Student: The target is loganic acid O-methyltransferase from Lamiales: MVSGGLMALLVPAVPAFWNPETEYTIPCDLNLLGSCLVDMAKKGRFSEAKVDSFNLPFYFTTPEQLKAILERSHSFNIERLEILNNPGKHTLPSVKARAAFYRAVLEGLLTDHFGSDIIDELFALYMEKLAASPVFLNPENDKSIVILAVLKRRSN

The starting minibinder is: SPDDSLVLMLPAVFYDDDGEEKAAAVYINTNGDVYAVKISNGTESDYERARRVAREQLRRLLRR

Computed backbone of the complex, before any changes:
């Protein structure tokens, strides 16, 4: 490398500990969606094995896990690793908005795996589960974080 | 020179011309360059609103 180039990442992440009875993080939203898929499989819409084989391309770490991953790299030194204080940035204001967001993100992947005919039913059930959960309705319970990582390419 | 190719997915929530609450996923880098916007049944106006909201969210996240 002609220079020691810098790279900046914004990585959605989770705290090392949070209380699942009173708090949630981004993976909890996805787990709730997963429970909707399980319910639909139990009703016979598709097999449980179909649900088990569905993989989301999202990986969420703690700051320490991310640091460990980056430190194992032979290519980069960590110049900055900061937890950005943006409580509520990942909080969607309503059940409808949250469901619409995850539908926008996931509809393509879900359609490819399960077919298009289950999407409306899935997100109707997801909205129902969100509306029934006091934990998900309070934005102060969202403990998700974002990590700013600034990396410098190593010269060797 | 710094490599700014890494991309964050940010939620963008907004109201359309009819007052309907909508949400999008916006793929954006730390410089505010938008690479993609995903909206179910989005109009051109919805895409522009989503970009604007996501840039504001990025600024707040980075305190700019």
């Amino acid at each position: 490398m002609v220079s020691g180039g810098l790279m900046a990442l914004l990585v959605p992440a989770v705290p090392a500990f949070w209380n699942p009875e009173t708090e949630y993080t981004i993976p909890c939203d996805l787990n709730l969606l997963g429970s909707c898929l399980v319910d639909m499989a139990k009703k016979g819409r598709f097999s449980e094995a179909k649900v088990d084989s569905f993989n989301l391309p999202f990986y969420f770490t703690t700051p320490e896990q991310l640091k460990a991953i980056l430190e194992r790299s032979h290519s980069f030194n960590i110049e900055r690793l900061e937890i950005l204080n943006n409580p509520g940035k990942h909080t969607l204001p309503s059940v409808k908005a949250r469901a619409a967001f995850y539908r926008a993100v996931l509809e393509g992947l879900l359609t490819d795996h399960f077919g298009s005919d289950i999407i409306d039913e899935l997100f109707a059930l997801y909205m129902e589960k969100l509306a029934a959960s006091p934990v998900f309705l309070n934005p102060e319970n969202d403990k998700s974080i974002v990590i700013l990582a600034v990396l410098k390419r190593r010269s060797n | 020179s710094p490599d700014d190719s890494l991309v964050l997915m940010l939620p963008a929530v907004f109201y359309d011309d009819d007052g309907e609450e909508k949400a999008a996923a916006v793929y954006i880098n730390t410089n505010g360059d938008v690479y993609a916007v995903k909206i179910s049944n989005g109009t051109e106006s919805d895409y522009e609103r989503a970009r604007r909201v996501a840039r504001e969210q990025l600024r707040r996240l980075l305190r700019r």

Tutor: All structures and binding changes here are computed predictions, not laboratory measurements.

Student: What is the predicted effect on binding of changing the binder's Asp3 to His and Ala23 to Arg?

Tutor: Decline, and a steep one, with no reliable pose. Asp3, in a loop, has no steady target contact, whereas Ala23, on the third strand, nestles against the target's helical Ala97, Ala100 and Phe101. Arginine may not fit there, but this step cannot separate the substitutions.

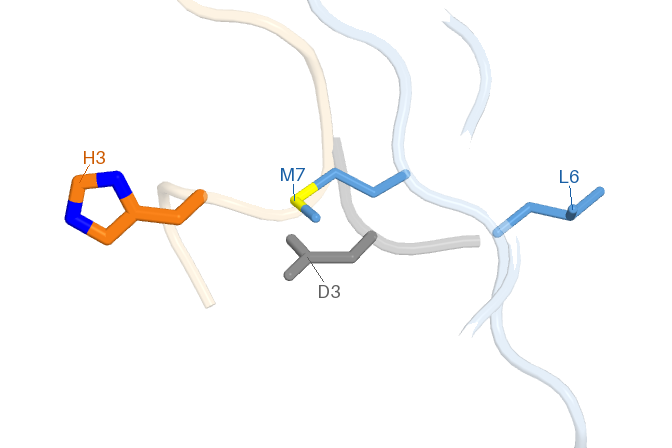
Asp3 to His, overlaid on the earlier pose near target Leu6 and Met7, with the old side chain gray, the new one orange and target residues blue. Here and below, any dashes link polar atoms that lie close in one sampled model; some don't hold up in repeat predictions, and the text doesn't count them.

Student: How does Ala23 to Lys alone rate: better, worse or equivalent?

Tutor: Far worse, by prediction, and again the binder cannot be placed with confidence. Alanine's methyl group lies close to the target helix, so a long, charged side chain probably lacks room.

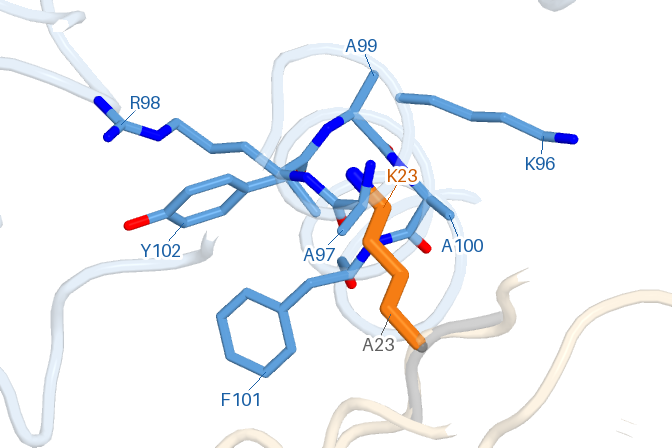
Ala23 to Lys, overlaid on the earlier pose by target Ala97, Ala100 and Phe101.

Student: Is the binder worse after Leu8 to Thr?

Tutor: No, it is predicted to bind better. Leu8, on the second strand, only grazes the target's Leu10. Threonine rests against that residue and hydrogen-bonds to its backbone, plausibly anchoring the strand. This becomes the working design.

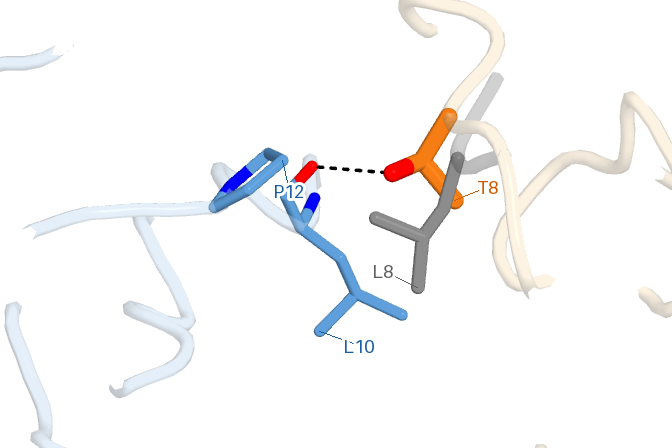
Leu8 to Thr, beside target Leu10 and Pro12.

Student: Would Ala23 to Tyr with Leu61 to Ala leave binding unaffected?

Tutor: No, predicted binding drops sharply, leaving no trustworthy pose. Tyrosine puts a large ring where alanine meets the target helix, while shortening Leu61, on the binder's helix, removes the bulk that touches target Leu84. Either could be responsible.

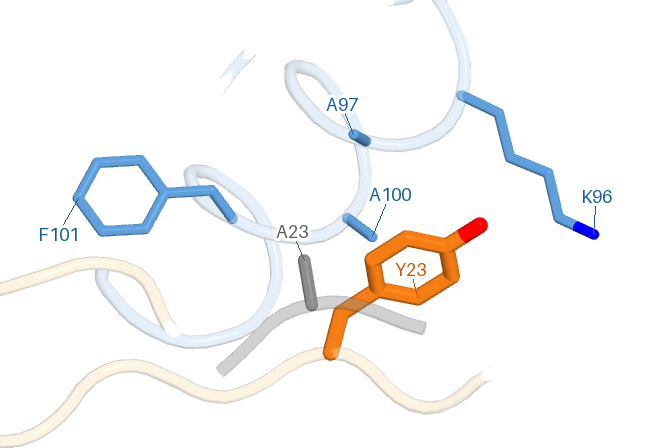
Ala23 to Tyr, with target Lys96, Ala97, Ala100 and Phe101.

Student: Does the binder attach better after Ala25 to Leu and Arg60 to His?

Tutor: No, it is expected to attach far less well, and its placement becomes uncertain. Ala25, on the third strand, sits against target Phe101, while the helical Arg60 has no steady partner. Crowding by leucine is a plausible cause, though not an isolated one.

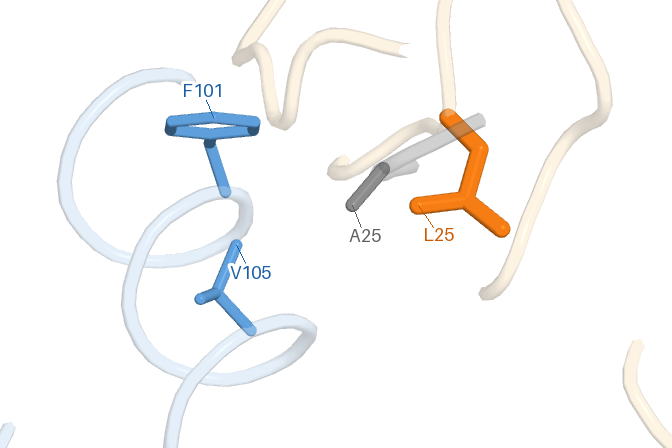
Ala25 to Leu, overlaid on the earlier pose near target Phe101 and Val105.

Student: Is Ala25 to Met likely to make it stickier?

Tutor: No, it is predicted to be much less sticky. Methionine keeps the contact with target Phe101 and reaches Val105, but the binder's Met9 loses both. New contacts elsewhere, including a salt bridge from binder Arg64 to target Glu82, do not compensate. The larger side chain seems to displace its neighbor.

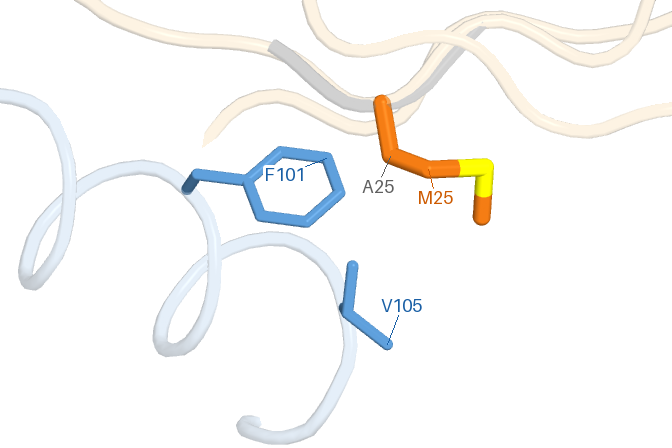
Ala25 to Met, against target Phe101 and Val105.

Student: What is the predicted consequence of Gln57 to Ala?

Tutor: A large decline, with no dependable pose. Gln57, on the binder's helix, has no steady target contact in the working design, so the contacts do not explain this.

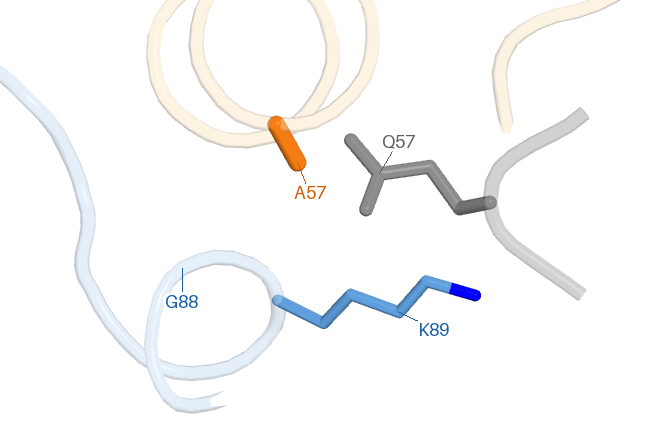
Gln57 to Ala, overlaid on the earlier pose near target Gly88 and Lys89.

Student: Is Glu20 to Asn better, worse or equivalent?

Tutor: Equivalent, in the prediction. Glu20, on the third strand, forms a salt bridge with target Lys96, and neutral asparagine finds no steady partner. The bridge apparently adds little, as is common when water competes for the charges. The working design keeps Glu20.

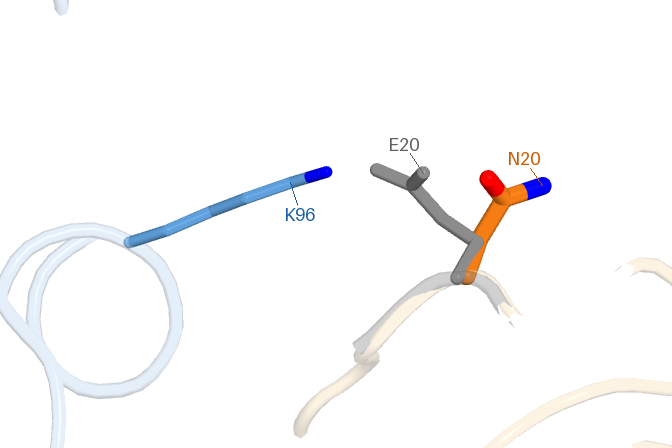
Glu20 to Asn, near target Lys96.

Student: Do Met9 to Leu and Ser40 to Val make a worse binder?

Tutor: No, modelled binding improves, and both join the working design. On the second strand, leucine keeps methionine's contacts with target Phe101 and Val105, using a less flexible side chain. In a loop, valine touches target Arg103 as serine does, and adds Ala104. Either may improve the nonpolar fit.

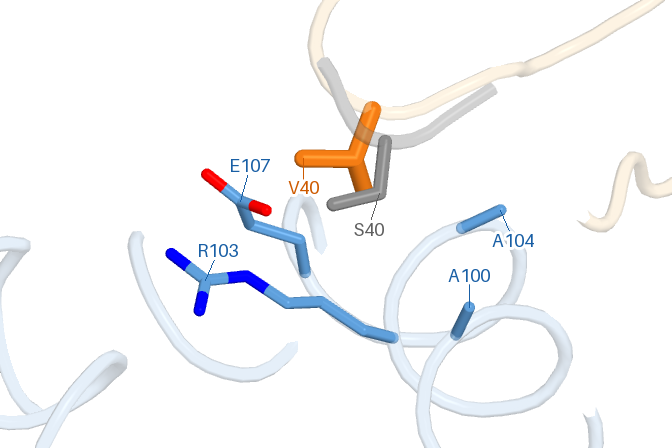
Ser40 to Val, beside target Arg103 and Ala104.

Student: Is binding unaffected by Asp4 to Phe with Ala23 to Met?

Tutor: No, it is predicted to fall a long way, with no convincing pose. Asp4, on the first strand, only brushes target Ala8, while Ala23 fits against the target helix. Phenylalanine may contribute, but every larger residue tried at 23, charged or not, accompanies a collapse, suggesting a size limit.

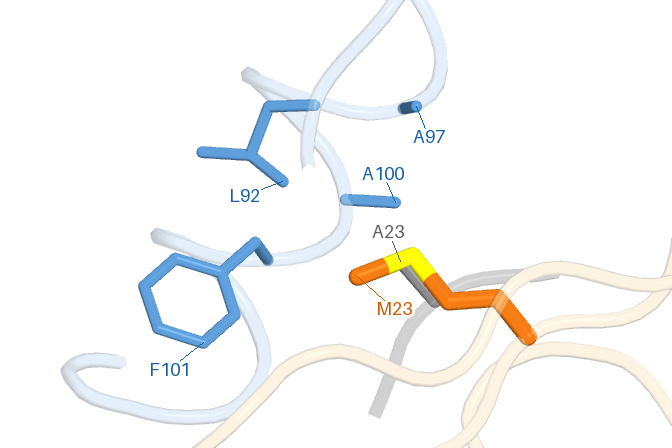
Ala23 to Met, with target Leu92, Ala97, Ala100 and Phe101.

Student: Does it attach better with Asp4 to Ser and Arg64 to Gln?

Tutor: Yes, it is predicted to attach better, and both are kept. Where aspartate hardly makes contact, Ser4 forms backbone hydrogen bonds with target Leu6 and Ala8, and the binder's Pro2 and Asp3 also engage that strand. At the other end, Arg64 has no steady partner, but glutamine lies against target Leu84 and Asn85 and hydrogen-bonds to the latter's backbone. This step alone cannot say which end matters.

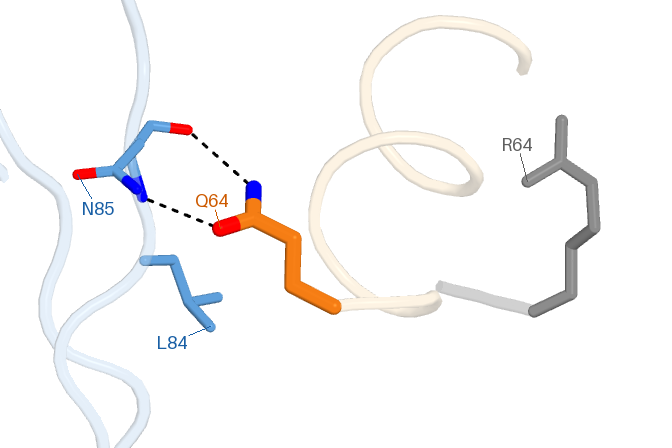
Arg64 to Gln, with the old binder overlaid on the new pose by target Leu84 and Asn85.

Student: Is Glu21 to Ser likely to make it stickier?

Tutor: No, far less sticky is the prediction. Glu21, on the third strand, hydrogen-bonds to target Ser94 and leans on Ala97, whereas serine merely skims Lys96. The binder's Val13 also slips from target Pro93 and Ala97 to Thr91. Serine is probably too short to hold this region in place.

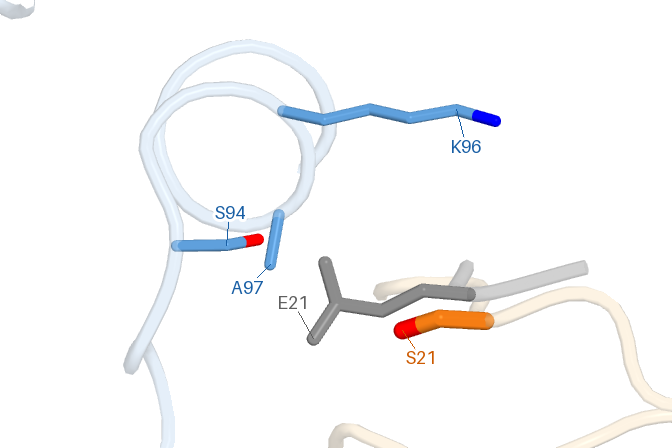
Glu21 to Ser, near target Ser94, Lys96 and Ala97.

Student: What change in binding is expected from Ser4 to Asp?

Tutor: None, essentially. Restoring aspartate loses the hydrogen bonds to target Leu6 and Ala8, along with contacts from the binder's Pro2 and Asp3. These seem dispensable, which points to Gln64 as the main source of the earlier gain. The working design retains Ser4.

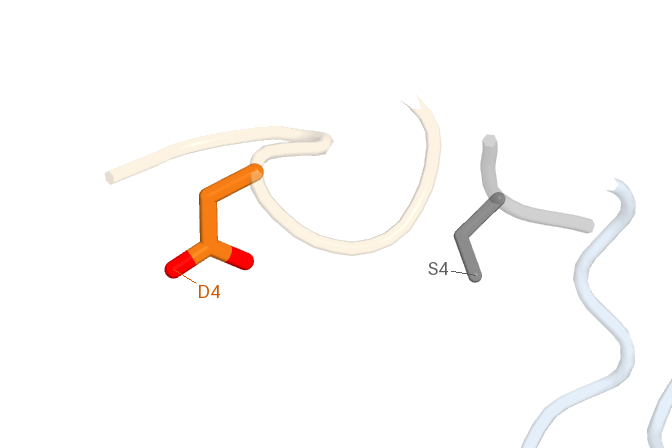
Ser4 to Asp, with the old binder overlaid on the new pose and no target residue close enough to draw.

Student: How would you rate Ala25 to Arg?

Tutor: A far worse binder, as predicted, with no credible pose. Arginine brings bulk and charge where alanine meets target Phe101. Since the leucine and methionine variants also fare badly, size is the likelier common problem.

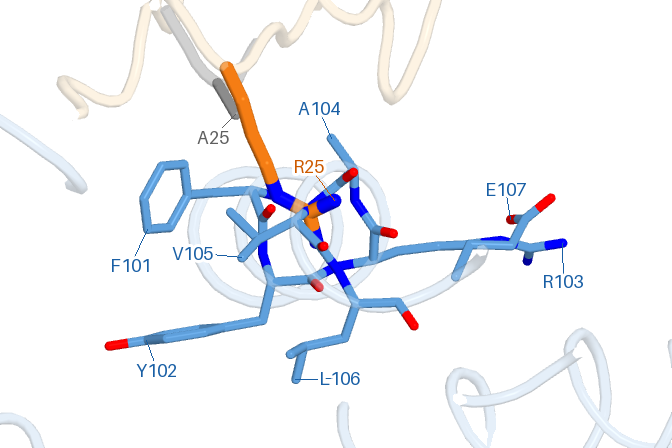
Ala25 to Arg, overlaid on the earlier pose by target Phe101, Ala104 and Val105.

Student: Is it a worse binder after Glu20 to Gln and Glu21 to Leu?

Tutor: Yes, much worse in the prediction. The pose shifts, and neither new residue keeps a steady contact, so the links to target Lys96, Ser94 and Ala97 disappear. Given that asparagine is tolerated at 20, I suspect position 21, where leucine's side chain cannot hydrogen-bond.

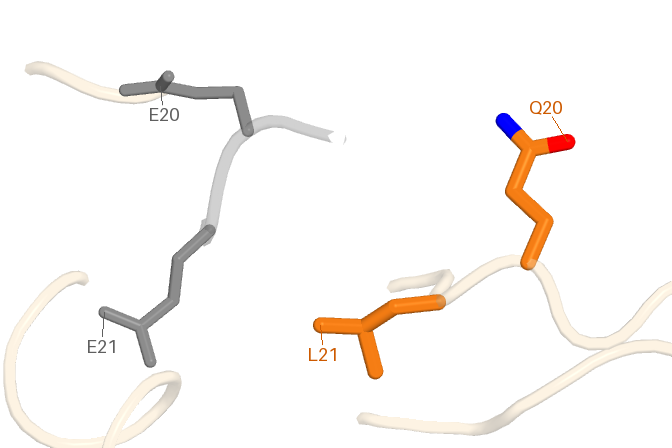
Glu20 to Gln and Glu21 to Leu, with the old binder overlaid on the new pose and no target residue close enough to draw.

Student: Would Leu58 to Thr and Leu61 to Met leave binding as it is?

Tutor: No, computed binding drops. Both sit on the binder's helix. Position 58 only grazes target Leu10 either way, while methionine at 61 trades target Leu84 and Asn86 for Pro87 and Val146. That may be a poorer fit, though threonine could also weaken the helix.

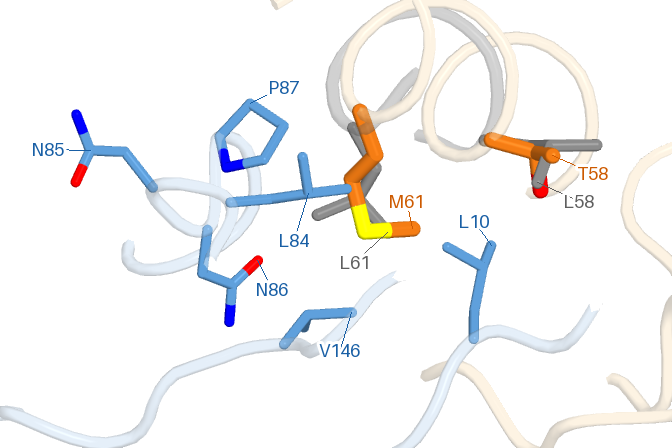
Leu58 to Thr and Leu61 to Met, near target Leu10, Leu84, Asn86, Pro87 and Val146.

Student: Does it attach better after Lys38 to Glu and Val40 to Thr?

Tutor: No, predicted attachment is far weaker, and the pose is unreliable. Lys38, on the fourth strand, touches target Ala104, and Val40 touches Arg103. Glutamate might be repelled by the target's nearby Glu107, and threonine makes a nonpolar contact more polar, but their effects cannot be separated.

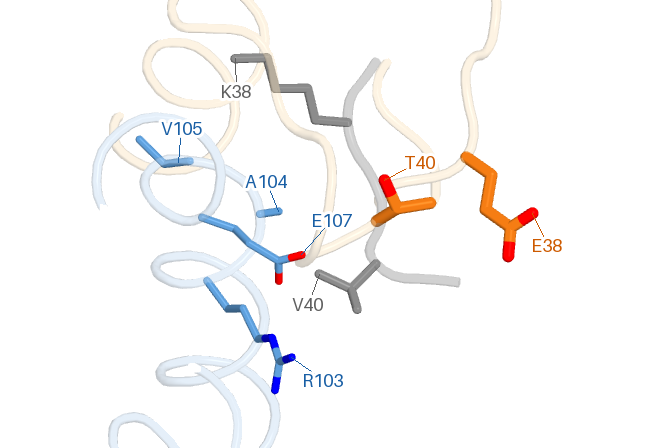
Lys38 to Glu and Val40 to Thr, overlaid on the earlier pose by target Arg103, Ala104, Val105 and Glu107.

Student: Which design comes out best overall?

Tutor: The one carrying Asp4 to Ser, Leu8 to Thr, Met9 to Leu, Ser40 to Val and Arg64 to Gln. It is predicted to bind far better than the start, with a confidently modelled interface: SPDSSLVTLLPAVFYDDDGEEKAAAVYINTNGDVYAVKIVNGTESDYERARRVAREQLRRLLRQ

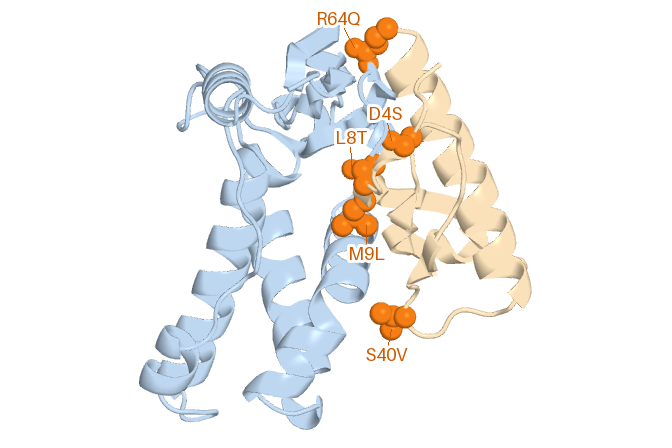
The final complex, with the target pale blue, the binder pale orange and the side chains that differ from the start as orange spheres.

Student: So what does this target want from a binder?

Tutor: Against the target helix bearing Ala97, Ala100 and Phe101, the predictions favor small alanines at binder positions 23 and 25, flanked by nonpolar Leu9 and Val40. They favor side chains that can both pack and hydrogen-bond: Thr8 at target Leu10, Glu21 at target Ser94 and Gln64 at target Asn85.

They also support keeping the binder's Gln57, which in the final model hydrogen-bonds to the backbone of target His90, and, less certainly, Lys38 and Leu61. The salt bridge from position 20 and the backbone pairing at position 4 appear optional. Above all, the predictions argue against enlarging 23 or 25, or giving up the glutamate at 21.